# Reading a nanobody's interface with a DJ-1/PfpI protein

The starting design is a 124-residue nanobody that meets its target with all three CDR loops and a little framework. The target is a DJ-1/PfpI domain-containing protein from Endogonaceae, possibly just one domain of it.

Target sequence: MSQKRALVLITDGADEIQVTVTANVLRRANINVVVAGVALKNPAYAECSRGVKIIPDISFEHKTPDWDQVGSQ

Starting nanobody: QVQLQESGGGLVQAGGSLRLSCAASGRTDDILYMGWFRQAPGKEREFVAAINAVLGTTYDADSVKGRFAISRDNAKNTVYLQMNSLKPEDTAVYYCAAKVLLFERKGHSLVNYWGQGTQVTVSS

In silico complex, binder last:
Amino acid sequence: MSQKRALVLITDGADEIQVTVTANVLRRANINVVVAGVALKNPAYAECSRGVKIIPDISFEHKTPDWDQVGSQ
Amino acid sequence: QVQLQESGGGLVQAGGSLRLSCAASGRTDDILYMGWFRQAPGKEREFVAAINAVLGTTYDADSVKGRFAISRDNAKNTVYLQMNSLKPEDTAVYYCAAKVLLFERKGHSLVNYWGQGTQVTVSS
């Protein structure tokens, strides 16, 4: 039986309590959680509404990501 | 594991239109992006367009902006590239690509899958 999966979205200005509790509750329920940043000013972290910085697992940027270029040479 | 199948390529007159399709099968729920690349003879493969399958955001290369449009159907398993006002320089093999999130026991990874390509030839 495969583990359930979830993608949790975070932006700059997000409520850090909501994001943190969501990830915590889902992980306690044995759900595999990936946190994704959306259009972050700095792709390395979301700066939440009260100044907490949260490091996402992946980032959705304004530009398309670098594609692994099997034929890019 | 995602398999991608392109269709819709062919020969078309300059100024004409063509619609490419890319059907994804396999583990499609975890696709983050789908997109189109092209490679003309003697040139490097280049980005054409992409769509974020989670957010719906679209991206276009400057060389095709205003002429090509990427879209995704309601079922989320097929993307389309509408190509209008075609020019001879659009002649290339067009490849569908998908970027997939793999959930692992201790983390995650991003993996790209590529289709076999479909030829588009624009005659003058």

Numbering is sequential along each chain rather than by an antibody scheme. The nanobody's CDR1 and CDR2 gather around target Phe60, while its CDR3 reaches from the strand bearing target Asn32 and Val34 to the helical Trp67. All structures and effects on binding here are computed estimates, untested by experiment.

Each mutant is compared with the working design, the best so far. Swaps are always in the nanobody.

## Met34→Leu/Val54→Asn

Met34 in CDR1 grazes target Trp67, and Val54 in CDR2 packs on target Leu7 and Phe60. In this mutant, interaction is predicted to be strongly disfavoured. Leu34 changes little, but Asn54 loosens both contacts, probably because a polar amide suits this greasy patch poorly.

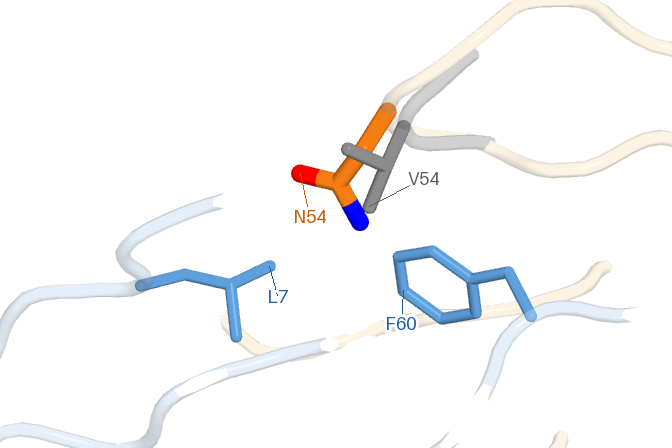
Val54→Asn beside target Leu7 and Phe60, with the old side chain gray, the new one orange and target residues blue. In every panel, a dashed line is a polar contact in that particular model; the text follows the consensus of the predictions, so the two can differ.

## Tyr33→Asn/Ala98→Arg

Tyr33 in CDR1 spans target Phe60, Pro65 and Trp67, while Ala98 in CDR3 brushes Trp67. The pair seems to diminish predicted affinity sharply. No reliable pose emerges; losing the bridging ring or burying a bulky charge could be responsible.

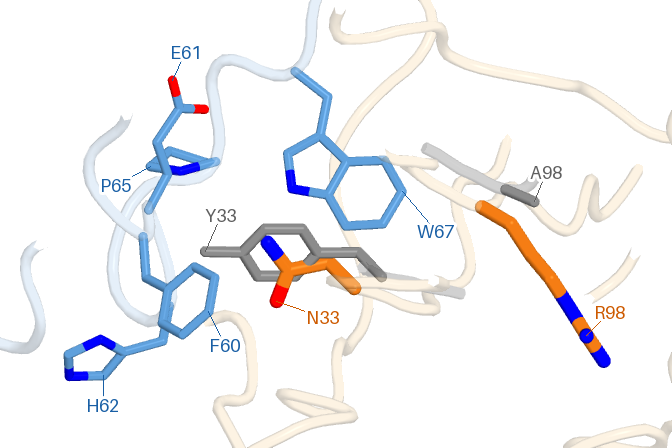
Tyr33→Asn/Ala98→Arg near target Phe60, Pro65 and Trp67.

## Leu32→Ala/Ala97→Tyr

Leu32 in CDR1 rests on target Phe60, and Ala97 in CDR3 on target Trp67. Introduce these swaps and predicted binding declines. Ala32 still reaches Phe60, but Tyr97 leaves Trp67 and only skims target Pro65, suggesting too little room for a ring.

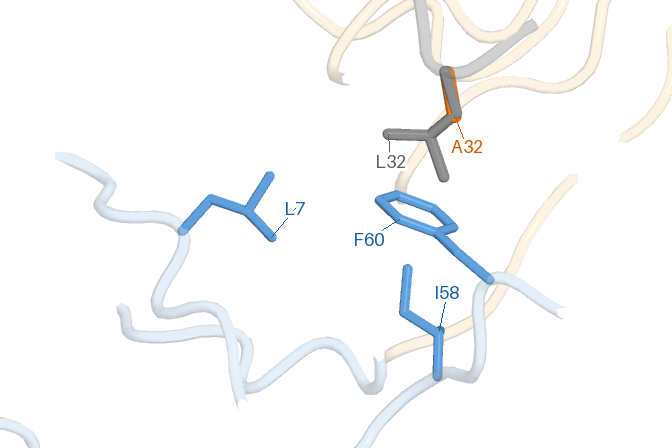
Leu32→Ala near target Leu7, Ile58 and Phe60.

## Asn52→Val/Leu55→Met

In CDR2, Asn52 lightly touches target Phe60, and Leu55 lies against target Val38 and Phe60. Here interaction is expected to be heavily disfavoured. The complex cannot be modelled confidently, so contacts offer no explanation.

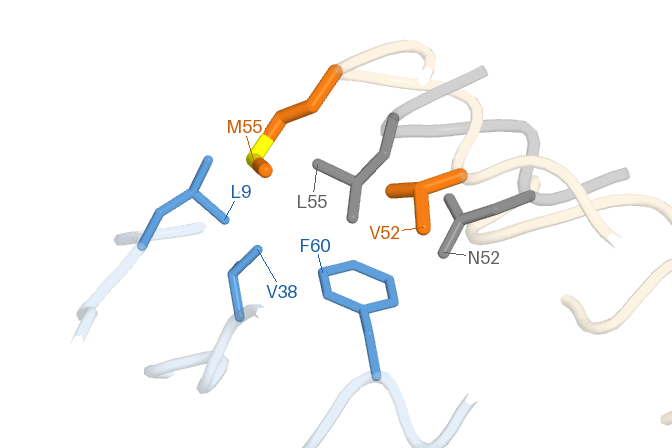
Asn52→Val/Leu55→Met near target Leu9, Val38 and Phe60.

## Lys99→Leu/Asn112→Lys

In CDR3, Lys99 lies on target Pro65 and Trp67 and hydrogen-bonds to the Asp66 backbone. Asn112 grazes target Trp67 and Asp68. These swaps seem to enhance predicted affinity, and the mutant becomes the working design.

Leu99 trades the hydrogen bond for packing on target Val70. Lys112 hydrogen-bonds to the backbones of target Trp67 and Val70, packs on Val70 and Ser72, and pairs its own backbone with Gly71 and Gln73. The nanobody's Leu110, Tyr113 and Trp114 also engage this tail. Securing the tail plausibly explains the gain, though neither swap is tested alone.

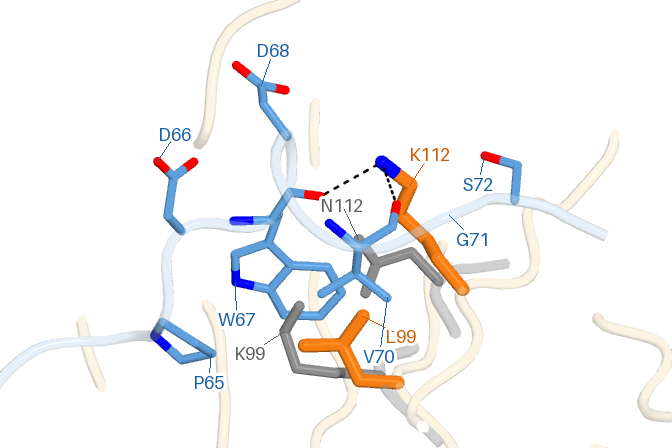
Lys99→Leu/Asn112→Lys along the target stretch from Pro65 to Ser72.

## Leu101→Ile/Glu104→Arg

In CDR3, Leu101 packs on target Val34, and Glu104 now just brushes target Asn32. Make these swaps and modelled binding hardly shifts, so the working design stands. Contacts stay much the same, suggesting that isoleucine fits here and that charge at 104 matters little.

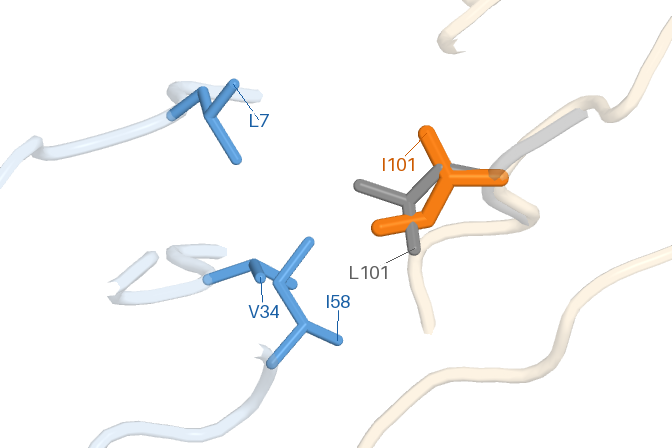
Leu101→Ile near target Leu7, Val34 and Ile58.

## Glu104→Tyr/Leu110→Ile

Glu104 sits loosely by target Asn32, and Leu110 in CDR3 packs on target Val70. In this mutant, interaction is predicted to be favoured, and both swaps carry forward. Position 104 regains a backbone hydrogen bond to Asn32 that the starting design had, while Ile110 only skims target Ile58 and Val70. A better-seated loop is possible, but these mixed changes do not clearly explain the gain.

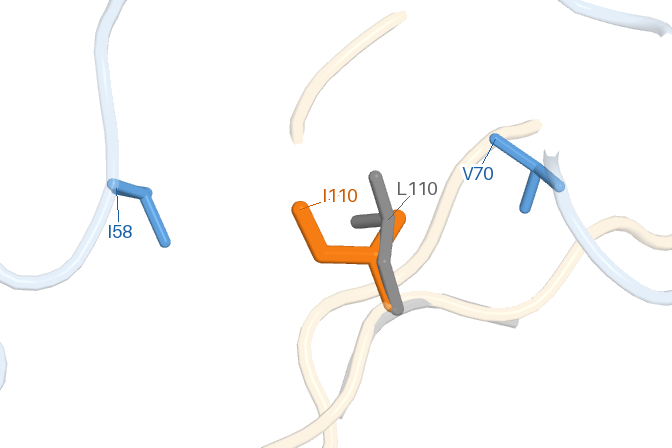
Leu110→Ile beside target Ile58 and Val70.

## Leu99→Val/Leu101→Ile

Leu99 covers target Pro65, Trp67 and Val70, and Leu101 meets target Val34. This pair seems to cut predicted affinity severely. Val99 no longer reaches Pro65, and nanobody contacts with target Asp57 and Gln73 drop away. Since Ile101 was tolerated earlier, the shorter valine is the likelier cause.

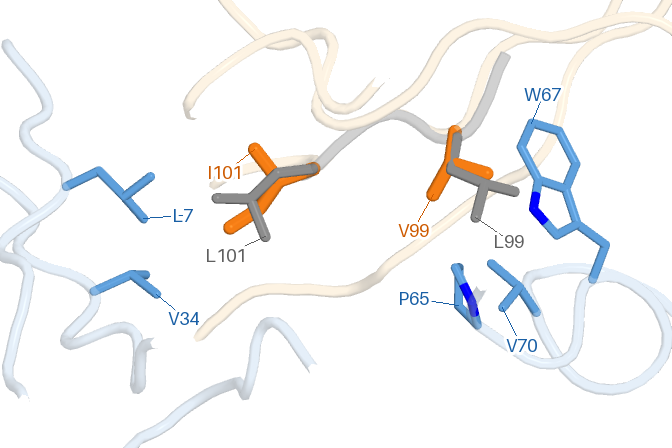
Leu99→Val/Leu101→Ile near target Val34, Pro65, Trp67 and Val70.

## Phe103→Tyr/Ser109→Glu

In CDR3, Phe103 lies across target Arg5, Asn32 and Val34, while Ser109 has no steady partner. Introduce these swaps and predicted binding improves, giving a new working design. Tyr103 adds target Ala6, and Glu109 remains unengaged. Elsewhere, the nanobody's Tyr59 hydrogen-bonds to the backbone of target Glu61, and Ile110 settles on target Val70. A hydroxyl-bearing ring may suit this partly polar surface, although Glu109 could contribute indirectly.

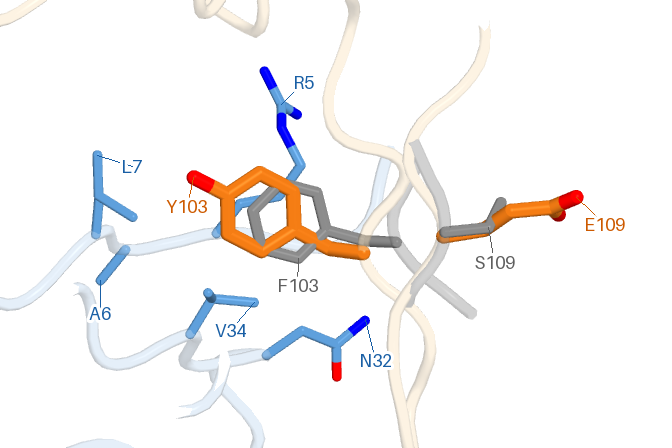
Phe103→Tyr/Ser109→Glu with target Arg5, Ala6, Asn32 and Val34.

## Leu101→Ile/Val111→Tyr

Leu101 contacts target Val34, and Val111 in CDR3 contacts target Gln73. With these swaps, interaction is expected to be strongly disfavoured. Both contacts persist, but the nanobody loses hydrogen bonds from His108 to target Asp57 and from Trp114 to target Ser72. The bulky Tyr111 may displace its neighbours.

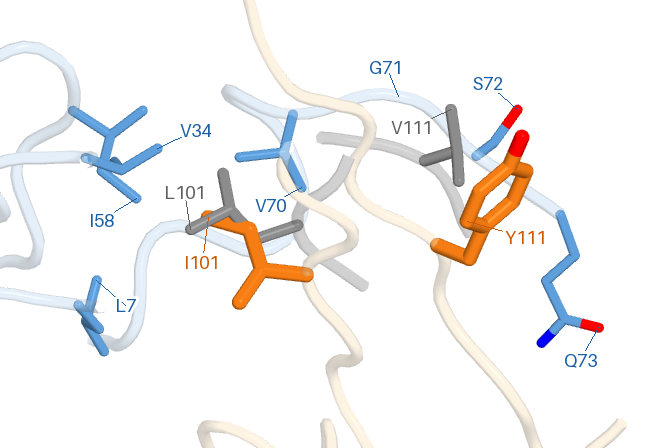
Leu101→Ile/Val111→Tyr near target Val34, Ser72 and Gln73.

## Leu101→Val/Tyr113→Gln

Leu101 sits on target Val34, and Tyr113 in CDR3 on target Gln73. The swaps seem to diminish modelled affinity greatly. Val101 scarcely reaches its partner and Gln113 has no lasting contact, so CDR3 probably loses support in two places.

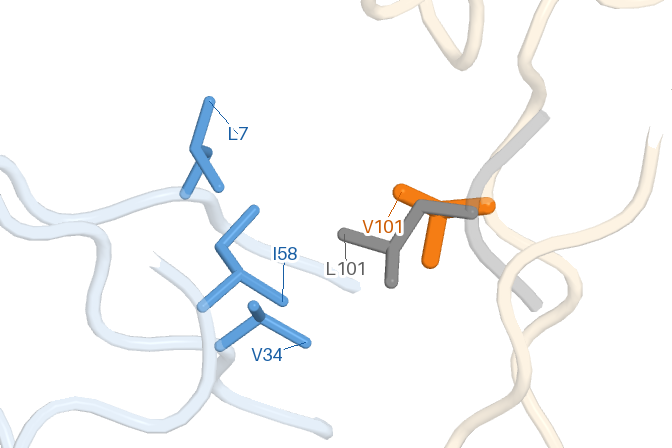
Leu101→Val near target Leu7, Val34 and Ile58.

## Val54→Ile/Lys112→Thr

Val54 packs on target Leu7 and Phe60, while Lys112 ties down the target's tail. Make these swaps and predicted binding falls steeply. Ile54 keeps both partners, but Thr112 retains only the hydrogen bond to the backbone of target Trp67. Threonine is probably too short to maintain lysine's network.

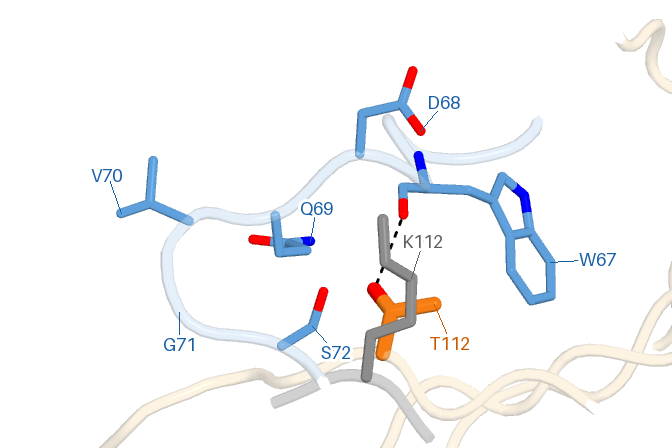
Lys112→Thr beside target Trp67, Val70, Gly71 and Ser72.

## Arg27→Gln/Tyr103→Ala

Arg27 in CDR1 sits near the like-charged target Arg5, and Tyr103 covers target Arg5, Ala6, Asn32 and Val34. In this mutant, interaction is predicted to be disfavoured. Gln27 removes the like-charge pairing, but Ala103 offers only a backbone hydrogen bond to Asn32. The lost packing likely outweighs any electrostatic relief.

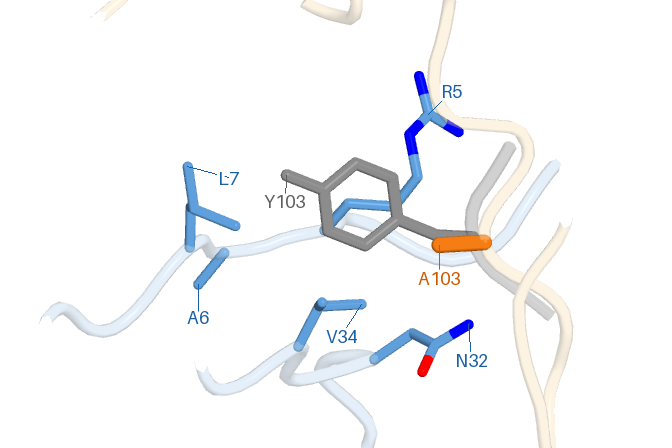
Tyr103→Ala near target Arg5, Ala6, Asn32 and Val34.

## Leu101→Pro/Tyr113→Lys

Leu101 and Tyr113 rest on target Val34 and Gln73, respectively. These swaps seem to reduce predicted affinity drastically. No dependable pose is found; proline may distort CDR3 while lysine removes a packing ring.

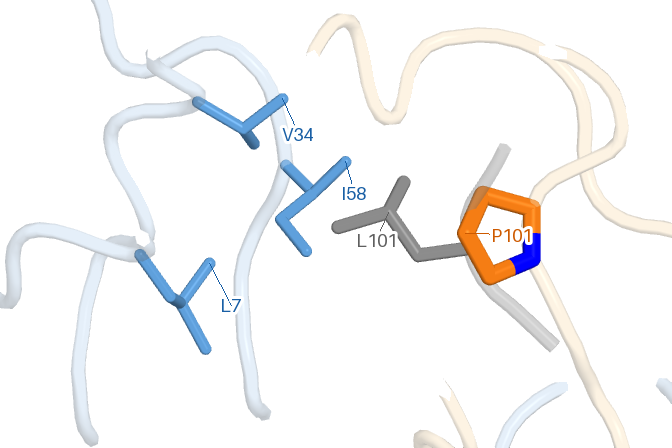
Leu101→Pro, laid onto the earlier design's pose, near target Leu7, Val34 and Ile58.

## Met34→Val/Arg105→His

Met34 grazes target Trp67, and Arg105 in CDR3 grazes target Asn32. Introduce this pair and computed binding stays about level, so neither swap is kept. Both replacements remain marginal contacts, which may explain the tolerance.

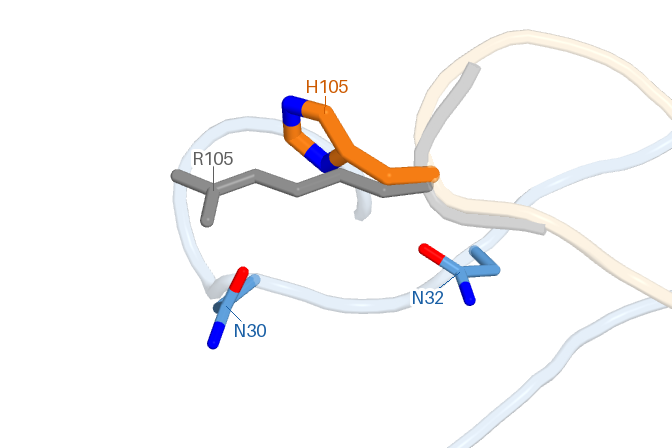
Arg105→His near target Asn30 and Asn32.

## Tyr103→Trp/Tyr113→Thr

Tyr103 spreads over the target strands around Arg5 and Val34, and Tyr113 meets target Gln73. With these swaps, interaction is expected to be disfavoured. Trp103 adds target Val33, but Thr113 lets go of Gln73, and several distant contacts fade. Either the lost ring or a shift forced by tryptophan could be the cause.

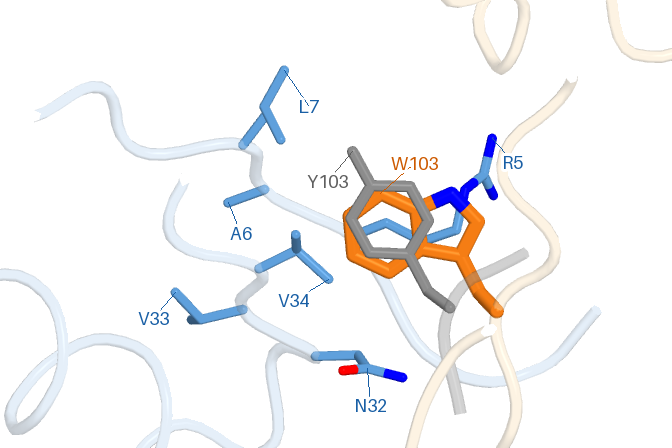
Tyr103→Trp with target Arg5, Ala6, Asn32, Val33 and Val34.

## Leu55→Pro/Ala98→Tyr

Leu55 packs on target Val38 and Phe60, and Ala98 lies at the edge of target Trp67. The pair seems to diminish predicted affinity sharply. The pose becomes uncertain, perhaps because proline reshapes CDR2 or tyrosine crowds the base of CDR3.

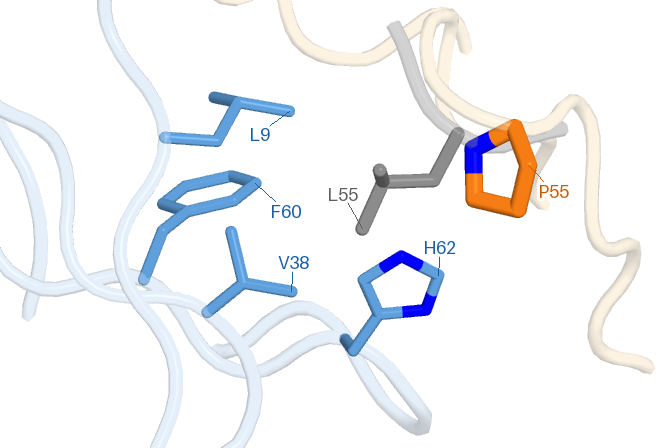
Leu55→Pro near target Leu9, Val38, Phe60 and His62.

## Met34→Ile/Ile110→Met

Met34 brushes target Trp67, and Ile110 packs on target Val70. Make these swaps and predicted binding declines. Both local contacts survive, while the nanobody loses packing on target Ile58 and its hydrogen bond to target Glu61. The contacts do not show which swap is responsible.

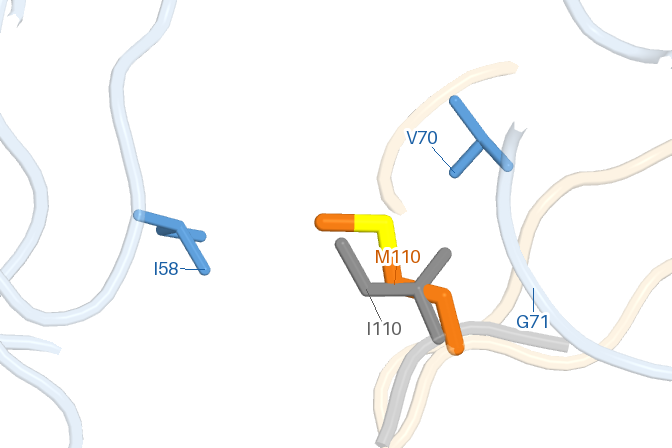
Ile110→Met near target Ile58, Val70 and Gly71.

## Arg27→Pro/Ala98→Pro

Arg27 neighbours target Arg5, and Ala98 lightly touches target Trp67. In this mutant, interaction is predicted to be strongly disfavoured. No convincing pose results, possibly because the prolines strain the nanobody's backbone.

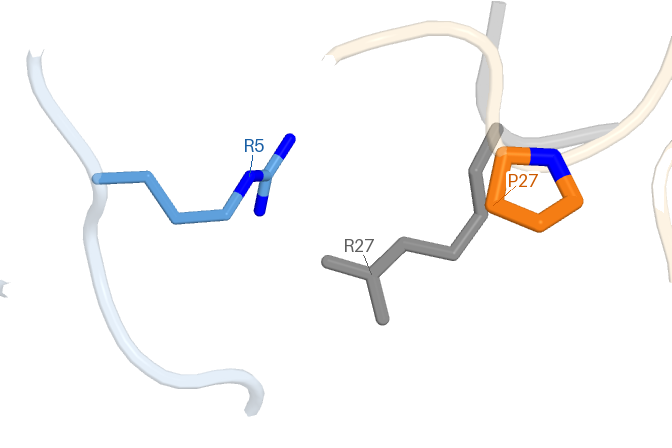
Arg27→Pro, laid onto the earlier design's pose, near target Arg5.

## The final design

The best design carries Lys99→Leu/Phe103→Tyr/Glu104→Tyr/Ser109→Glu/Leu110→Ile/Asn112→Lys, all in CDR3. It is predicted to bind far better than the starting nanobody, with a confidently modelled interface.

Final sequence: QVQLQESGGGLVQAGGSLRLSCAASGRTDDILYMGWFRQAPGKEREFVAAINAVLGTTYDADSVKGRFAISRDNAKNTVYLQMNSLKPEDTAVYYCAALVLLYYRKGHEIVKYWGQGTQVTVSS

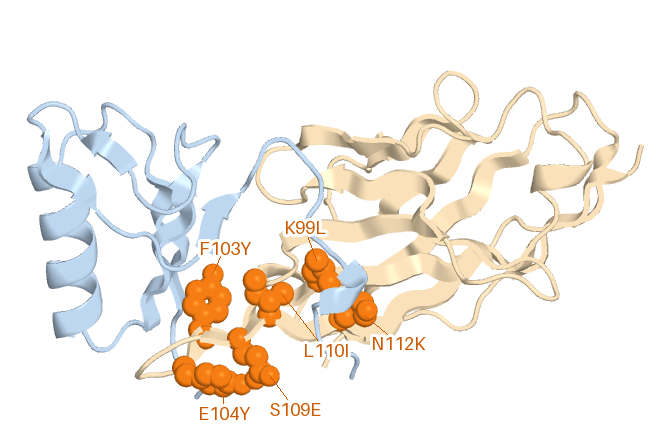
The final complex, with the target pale blue, the nanobody pale orange and side chains that differ from the start as orange spheres.

## What this target wants from a binder

The predictions favor a hydrophobic cover for target Phe60 and its neighbours, supplied by the nanobody's Leu32, Tyr33, Val54 and Leu55. Around target Trp67, they favor the ring at 33, small residues at 97 and 98, and a leucine at 99 long enough to span target Pro65 and Val70.

On the target's strands, the preferred arrangement is leucine at 101 against Val34, tyrosine at 103 across Arg5 and Asn32, and Asp30 in a salt bridge with Arg5. The target's tail appears best held by a long, hydrogen-bonding lysine at 112, flanked by a compact Val111 and an aromatic Tyr113.

The predictions argue against shortening these packing side chains, making 54 polar, adding bulk at 97, 98 or 111, and placing proline at the loop positions tried. Because the swaps always come in pairs, each single-position preference remains an inference.